Design review of a minibinder against a DUF3168 domain-containing protein

The target was a DUF3168 domain-containing protein from Eubacteriales.

Target sequence: MIDIIPTIADMLADIGTVELQFPDTTADFPVITLSEIANQSDTVLHGAERLSVITVQIDVWDKADTPAVVAEMSARISAVMVSKGFRRIFGQMMPDGELQRKCMRFSAKIDELNHRVYSP

Starting binder sequence: NNPFAGLKSPSEGYAYFESFTNQLIERARRRLGEAGSGISAAELSPAEKRRLLAALTPEEREQRQRERQQIGEHFNARDEALLQ

Predicted starting complex, target first:
Amino acid sequence: MIDIIPTIADMLADIGTVELQFPDTTADFPVITLSEIANQSDTVLHGAERLSVITVQIDVWDKADTPAVVAEMSARISAVMVSKGFRRIFGQMMPDGELQRKCMRFSAKIDELNHRVYSP
Amino acid sequence: NNPFAGLKSPSEGYAYFESFTNQLIERARRRLGEAGSGISAAELSPAEKRRLLAALTPEEREQRQRERQQIGEHFNARDEALLQ
Repeated sequence: MIDIIPTIADMLADIGTVELQFPDTTADFPVITLSEIANQSDTVLHGAERLSVITVQIDVWDKADTPAVVAEMSARISAVMVSKGFRRIFGQMMPDGELQRKCMRFSAKIDELNHRVYSP
Repeated sequence: NNPFAGLKSPSEGYAYFESFTNQLIERARRRLGEAGSGISAAELSPAEKRRLLAALTPEEREQRQRERQQIGEHFNARDEALLQ
């Protein structure tokens, strides 16, 4: 099974700081958090798993009065993810008091043998 | 028994994680002989907190990392319900 999380973190590194799961208390906002939500077998060849469908959640967080930074960063993130073969399956602004948040989910098919990413 | 069930939103989760982290920082301050300043961990600057987080024991680091992961998983499960 391929762990795609480090690869995605590298893909997003130029946009902002990428952290895992949830914002650290010492994070300099804005911050990107990245989680694997699901990893499901899609295609089985020769009695073994060949393709997996993975779903990752990417949130952008900011401590600000407006969602402007979160909106801009999420658009850049979505463009990168789509350019690399992911499809965005969910996106919603979820503001929470002084904590601005955009929650996104992306899905892709991963070739476990050749380590390739395909659009689902 | 979900210890995060009372957290109504991610900002409450962030505040909870901040309180948890500040308890570990107070332990580090005591080990370094810095606890007598009259300033609580909550009043420290982010830079001072980063320095003290570097002084956590490996066990304390793992405990903190696990707590952070569990809070994130709690809210990810809630976010999944919004997809319905």

Nothing was measured experimentally; all structures and binding effects are computational predictions.

The first step swapped binder Arg50 to Gln, in helix 2, and was predicted to leave binding about the same. Both side chains rested against Thr26 in a target loop, which suggested that this contact did not need a positive charge. The starting design remained the reference, meaning the best design so far, on which each step was built and against which it was judged.

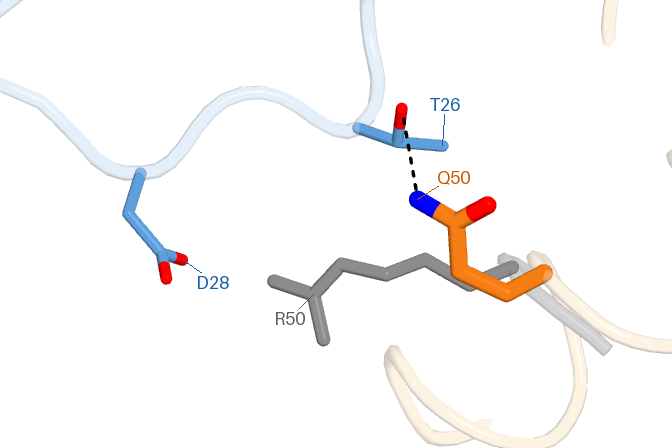
Binder Arg50 to Gln beside target Thr26 and Asp28, with the old side chain in gray, the new one in orange and target residues in blue. In every panel, a dashed line is a polar contact in that particular model; only those that persist from model to model count as bonds in the text.

Step 2 combined Glu73 to His with Leu83 to Tyr in the binder's helix 3, and the pair was expected to hurt binding. Glu73 had only grazed target Gln21, and histidine found no lasting contact. Leu83 had lain against target Phe90 and Arg105, whereas tyrosine kept Phe90 but traded Arg105 for Gln92 and Met94. Binder Asp79 also lost its hydrogen bond to target Gln57. The end of the helix may have fitted the target's strands less well, though neither swap could be blamed alone.

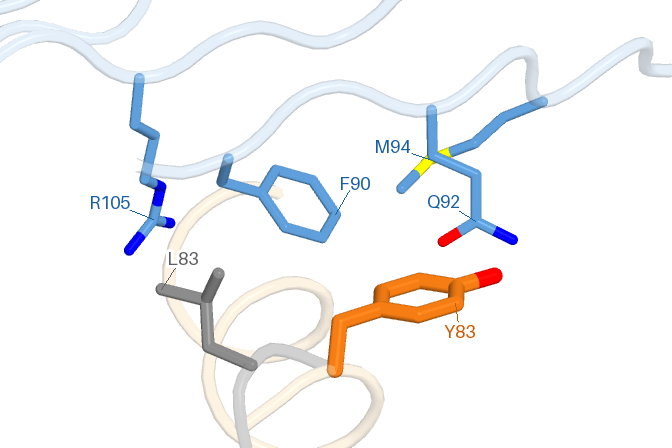
Binder Leu83 to Tyr, with target Phe90, Gln92, Met94 and Arg105.

In step 3, binder Ser11 to Tyr in helix 1 and Leu83 to Trp in helix 3 were together predicted to impair binding severely. Ser11 had sat against target Asp96 and hydrogen-bonded to it through the binder backbone, while Leu83 had met target Phe90 and Arg105. The variant could not be placed reliably on the target, so crowding by either large ring was only a possible explanation.

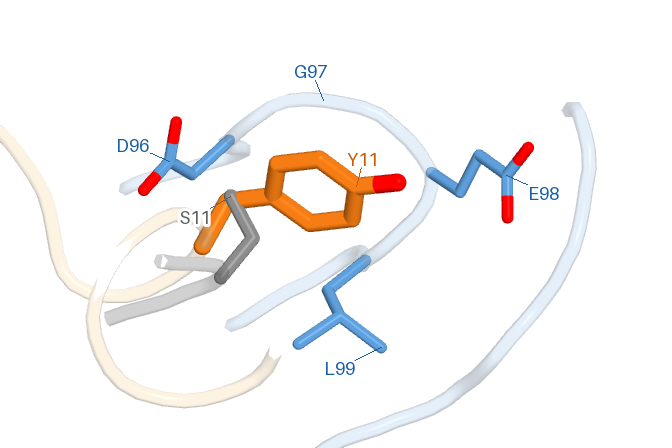
Binder Ser11 to Tyr, with target Asp96, Gly97, Glu98 and Leu99.

Step 4 changed binder Ile71 to Val, in helix 3, which was expected to hurt binding. Isoleucine had packed against the ring of target Phe22. Valine is one carbon smaller and may have reached that ring less well, although the modelled complex was too uncertain to show it.

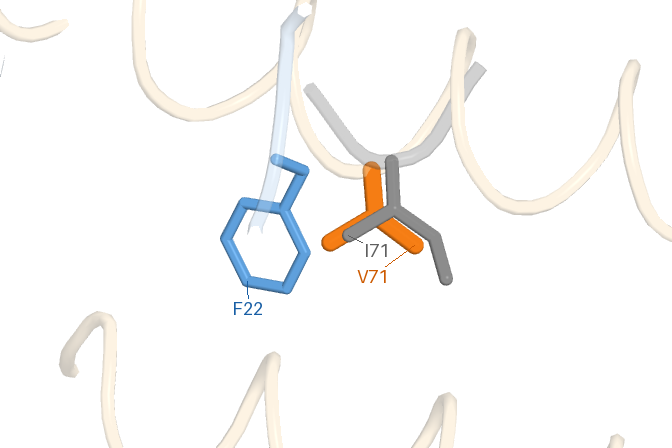
Binder Ile71 to Val beside target Phe22.

Impaired binding was also the prediction for step 5, Gly13 to Ala in the binder's helix 1. Glycine had made only glancing contact with target Phe22, and no dependable arrangement emerged for alanine. There may have been too little room for a methyl group, but the contacts did not establish a cause.

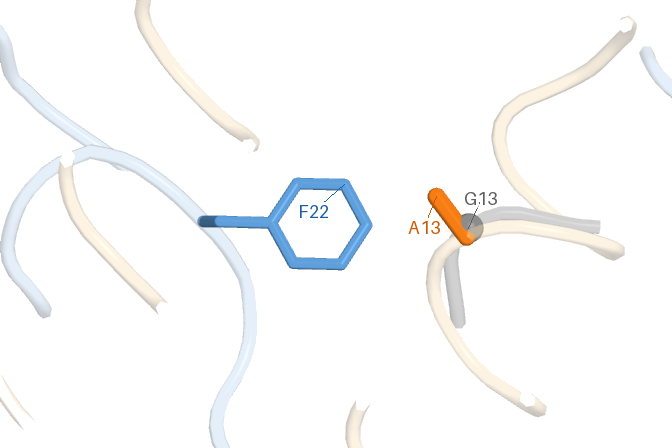
Binder Gly13 to Ala beside target Phe22.

Step 6, binder Leu82 to Pro near the end of helix 3, was expected to hurt binding. Leucine had made a hydrophobic contact with target Met94. Proline has less reach and lacks the backbone hydrogen-bond donor that a helix uses, so it may have disturbed both the contact and the last turn. How this variant sat on the target remained unclear.

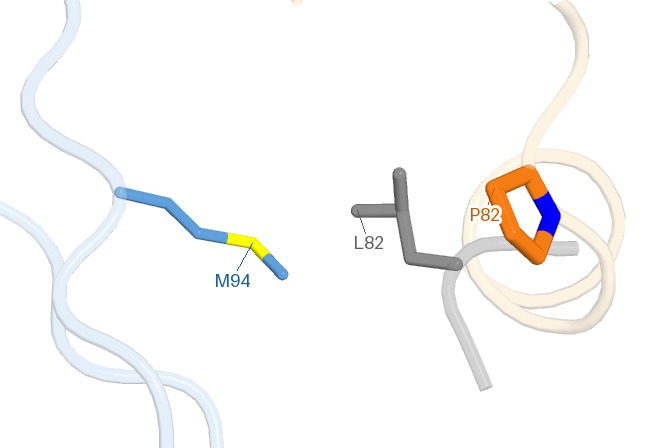
Binder Leu82 to Pro near target Met94, with the variant overlaid on the earlier design's pose.

Step 7 paired Pro10 to Gln with Phe17 to Asn, both in the binder's helix 1, and was predicted to impair binding greatly. Pro10 had leaned on target Trp61, and Phe17 on target Thr25. Replacing nonpolar surfaces with polar amides plausibly undid that packing, but the variant had no trustworthy placement, and the two effects could not be separated.

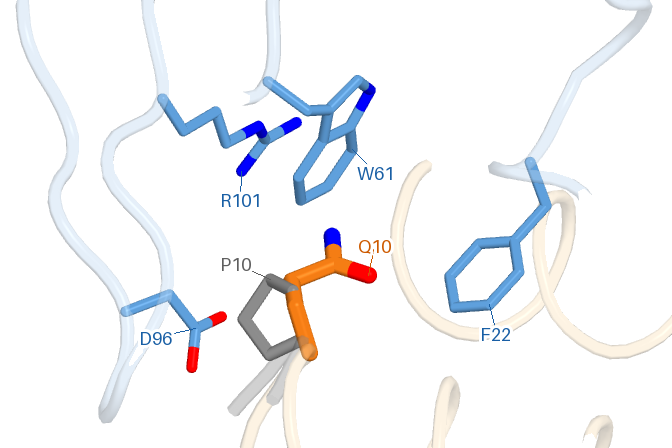
Binder Pro10 to Gln, with target Phe22, Trp61, Asp96 and Arg101.

Predicted binding was essentially unchanged by step 8, binder Leu53 to Phe in helix 2. The ring packed against target Thr26, which leucine had only brushed. Binder Thr21 and Ala42 came into contact with target Thr25, the former also forming a hydrogen bond. However, binder Arg50 left target Thr26, and binder Arg64 lost its hydrogen bond to target Thr25. Gains and losses appeared to cancel, and the swap was not kept.

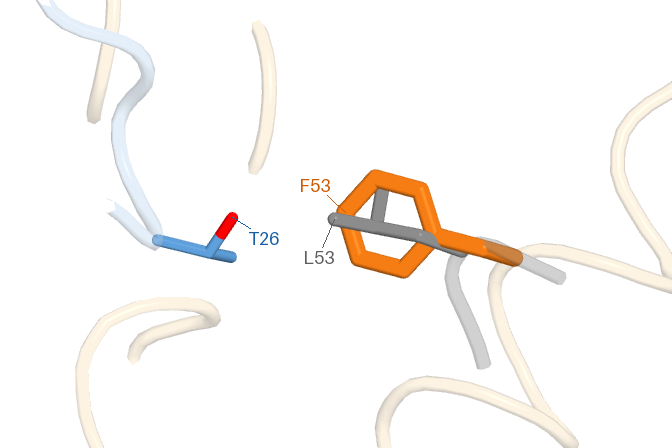
Binder Leu53 to Phe beside target Thr26.

Step 9 joined binder Arg50 to Ser with Leu82 to Phe and was expected to make little difference to binding. Serine gave up the helix 2 contact with target Thr26, while the phenylalanine in helix 3 kept target Met94 and also reached Gln92. Either both swaps were tolerated or one offset the other. The reference stayed as it was.

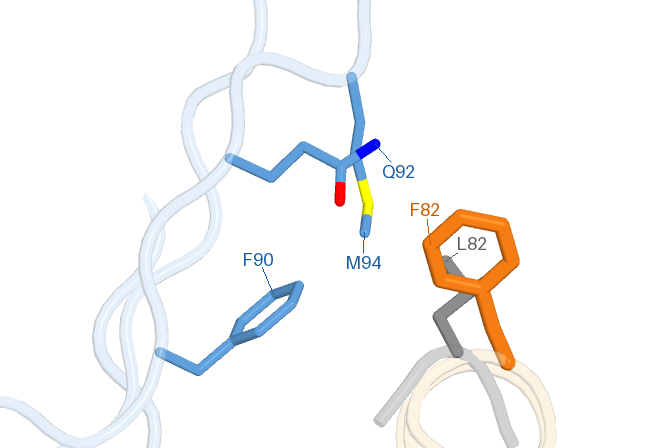
Binder Leu82 to Phe, with target Phe90, Gln92 and Met94.

In step 10, Phe75 to Gln and Glu80 to Ala, both in the binder's helix 3, were predicted to impair binding. Phe75 had scarcely met target Phe22, whereas Glu80 had formed a salt bridge with target Arg105. Alanine cannot make that bridge, which offered a plausible cause, but the swap was not tested alone and the variant's position on the target was unresolved.

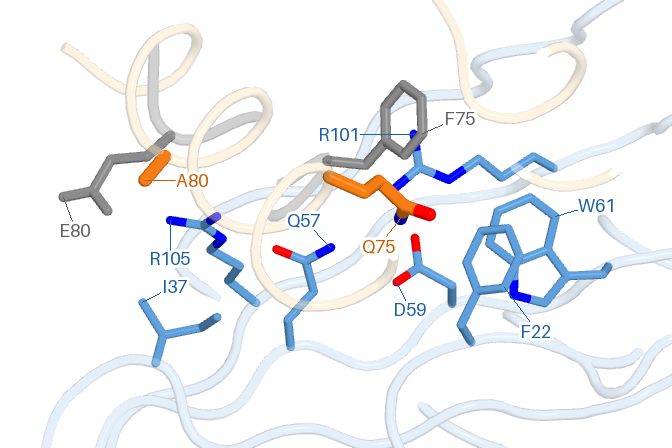
Binder Glu80 to Ala and Phe75 to Gln, with target Phe22, Ile37, Gln57, Asp59, Trp61, Arg101 and Arg105.

Step 11 brought Asn76 to Leu and Leu83 to Phe into the binder's helix 3, a combination expected to help binding. Asn76 had hydrogen-bonded to target Ser35 and Gln57, touched Ile37, and bonded through its backbone to Arg105. Leucine gave up those hydrogen bonds and packed against Ser35 and Ile37, suggesting that this strand surface could accept a nonpolar partner. Phe83 retained target Phe90 and Arg105, both of which can pair well with an aromatic ring. Elsewhere, binder Leu53 replaced Arg50 in packing against target Thr26, and binder Arg64 lost its hydrogen bond to target Thr25. Neither swap could take sole credit, and both entered the new reference.

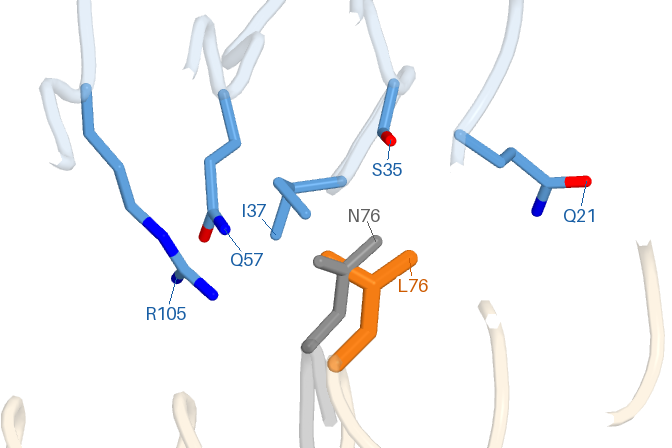
Binder Asn76 to Leu, with target Gln21, Ser35, Ile37, Gln57 and Arg105.

Step 12, binder Phe17 to Val with Arg50 to Asn, was expected to hurt binding badly. In the reference, Phe17 lay against target Thr25 and Arg50 hydrogen-bonded to the backbone of target Thr26. Shortening both may have loosened the hold of helices 1 and 2 on that loop, though no reliable complex was obtained. The earlier tolerance at position 50 pointed toward Phe17, without isolating it.

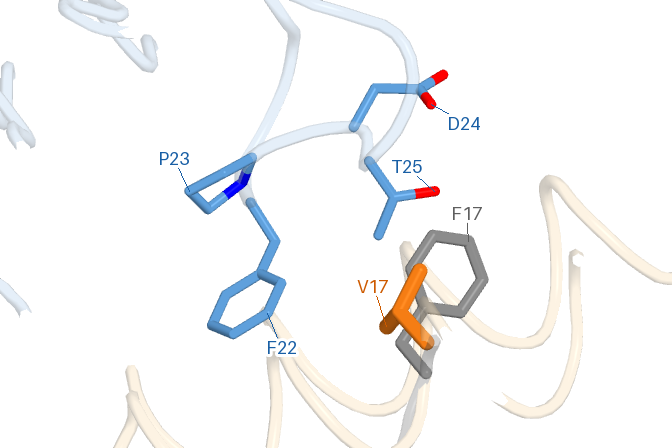
Binder Phe17 to Val, with target Phe22, Pro23, Asp24 and Thr25.

A single swap in step 13, binder Pro46 to Lys in helix 2, was predicted to improve binding. Proline had made no persistent contact, whereas lysine lay along target Thr26 and hydrogen-bonded to the backbone of Ala27. Binder Arg50 also regained its packing against target Thr26 and formed a salt bridge with Asp28, although binder Tyr14 lost contact with target Phe22. A long, positive side chain seemed to suit this acidic loop, and the variant became the reference.

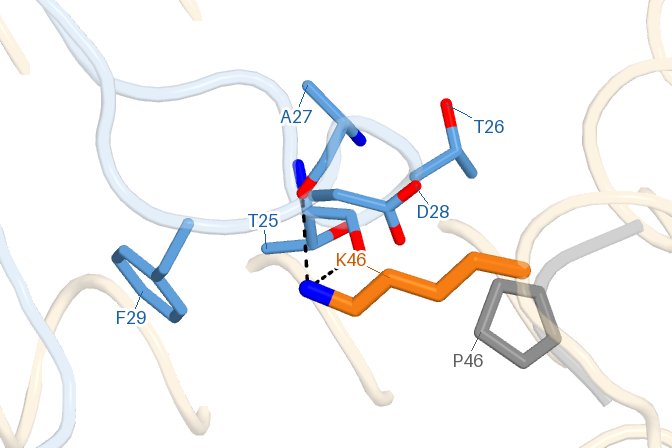
Binder Pro46 to Lys beside the target loop from Thr25 to Phe29.

Step 14 combined Arg68 to Lys with Phe75 to Gln in the binder's helix 3 and was expected to help binding. Lysine kept arginine's hydrogen bonds to the backbone of target Leu20 and Phe22 and its packing against Asp24, but lost the salt bridge with Glu19. Gln75 settled against target Phe22, as binder Tyr14 did again. Binder Pro10 gained contact with target Asp96, while binder Ser11 exchanged packing against target Asp96 and Leu99 for a hydrogen bond to the Asp96 backbone. A closer fit around Phe22 may have outweighed the lost bridge, though the swaps' separate contributions were unknown. Both were carried into the reference.

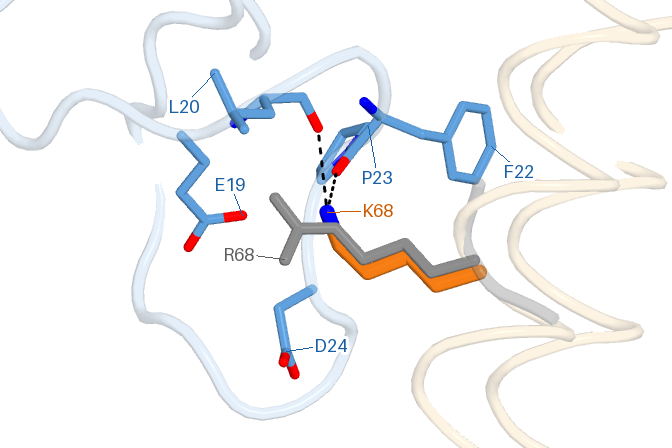
Binder Arg68 to Lys, with target Glu19, Leu20, Phe22, Pro23 and Asp24.

Changing binder Lys46 to Asp in step 15 was predicted to impair binding sharply. Aspartate held neither target Thr26 nor the Ala27 backbone, and binder Arg50 stopped packing against Thr26. New contacts from binder Ser11 to target Asp96, and from binder Tyr14 to target Thr25 and Leu99, did not compensate. The short acidic side chain probably lacked the reach of lysine and may have been repelled by target Asp28.

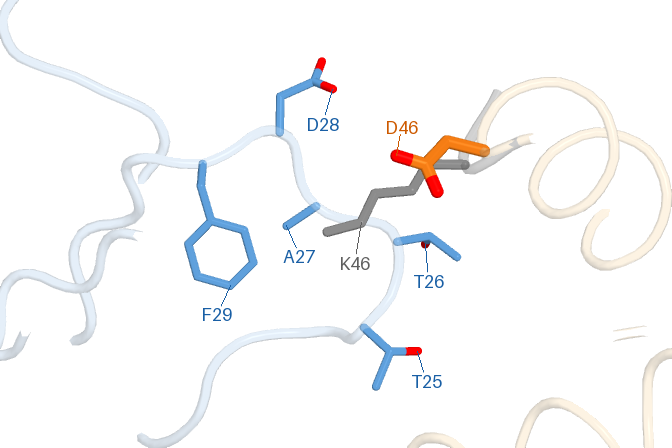
Binder Lys46 to Asp beside the target loop from Thr25 to Phe29.

Step 16 swapped binder Ser9 to Asn, in the loop before helix 1, and Gln75 to Arg, in helix 3; together they were expected to hurt binding greatly. Ser9 had hydrogen-bonded to target Asp96, and Gln75 had rested on target Phe22. Both replacements were larger and might not have fitted, but the model was too uncertain to show what went amiss.

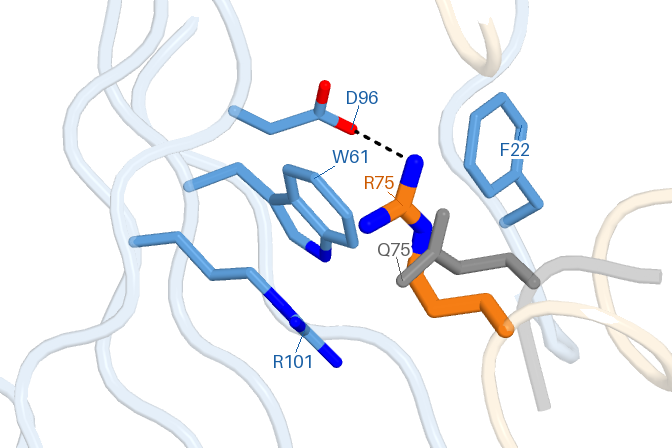
Binder Gln75 to Arg, with target Phe22, Trp61, Asp96 and Arg101.

No appreciable change in binding was predicted for step 17, binder Glu59 to Ala in helix 3. Neither residue engaged the target steadily, consistent with a position outside the interface. The swap was not retained.

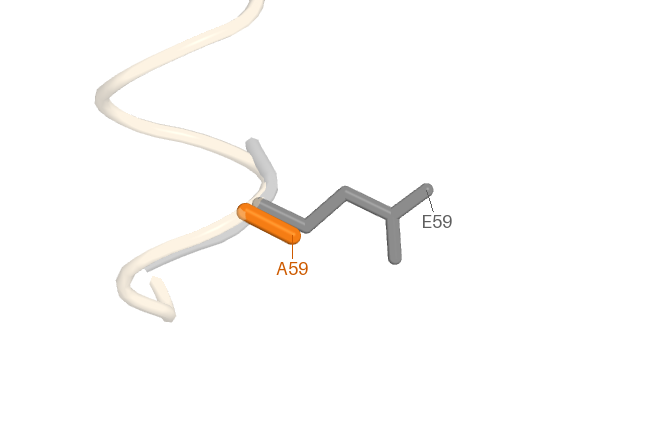
Binder Glu59 to Ala, with no target residue near enough to draw.

Step 18 returned binder Lys46 to Pro and Phe83 to Leu, their starting identities, and was predicted to impair binding severely. Proline only skimmed target Thr26 and Asp28, and the bond to the Ala27 backbone disappeared. Leu83 still met target Phe90 and Arg105. Binder Arg50 lost its packing against target Thr26, binder Lys68 traded its bond to the target Leu20 backbone for a salt bridge with Glu19, and binder Phe17 gained contact with target Asp24. The single swaps at position 46 suggested that losing lysine mattered, while the share due to position 83 remained open.

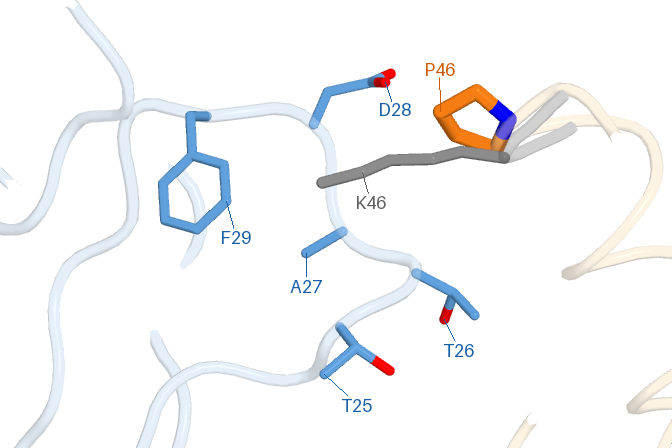
Binder Lys46 to Pro beside the target loop from Thr25 to Phe29.

In step 19, Glu59 to Ala and Gln63 to Ala in the binder's helix 3 were expected to be roughly neutral for binding. Neither position had a stable target contact before or after, which probably explained the tolerance. The reference was unchanged.

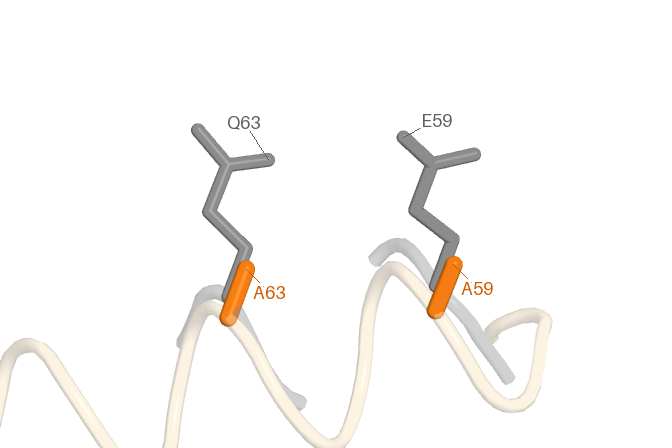
Binder Glu59 to Ala and Gln63 to Ala, with no target residue near enough to draw.

The best design overall was the reference from step 14, carrying Pro46 to Lys, Arg68 to Lys, Phe75 to Gln, Asn76 to Leu and Leu83 to Phe. It was predicted to bind far better than the starting design, and its interface was modelled with confidence.

Final binder sequence: NNPFAGLKSPSEGYAYFESFTNQLIERARRRLGEAGSGISAAELSKAEKRRLLAALTPEEREQRQREKQQIGEHQLARDEALFQ

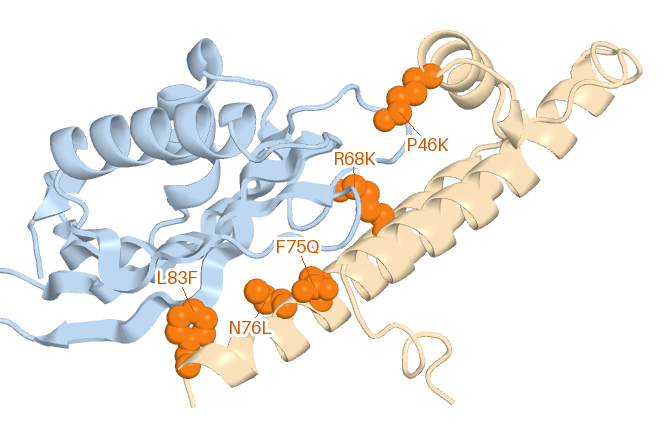
The whole final complex, with the target in pale blue, the binder in pale orange and side chains that differ from the start as orange spheres.

Taken together, the predictions favored a binder that held the target loop from Phe22 to Phe29 with all three helices. The clearest preference was for lysine at binder position 46, reaching the loop backbone alongside Lys49, Arg50 and Leu53, which all met target Thr26. Helix 1 supplied the aromatic Tyr14 and Phe17. Helix 3 placed the positive Arg64 and Lys68 by target Asp24, and Ile71 and Gln75 against target Phe22. Nearby, the binder's compact Ser9, Pro10 and Ser11 engaged target Asp96, with the proline also resting on Trp61.

Toward the target's strands, the predictions favored nonpolar side chains at binder positions 76, 82 and 83, with the acidic Asp79 and Glu80 paired to target Arg101 and Arg105. Binder Leu76 with Phe83, and Lys68 with Gln75, were supported only as pairs. Binder positions 59 and 63 accepted alanine, and positions 53 and 82 accepted phenylalanine in the designs tried, without predicted gain. The single swaps to avoid were aspartate at 46, alanine at 13, valine at 71 and proline at 82. On the less direct evidence of paired swaps, the predictions also disfavored larger residues at 9 to 11, smaller ones at 17, arginine at 75, loss of the acid at 80, and tyrosine or tryptophan at 83.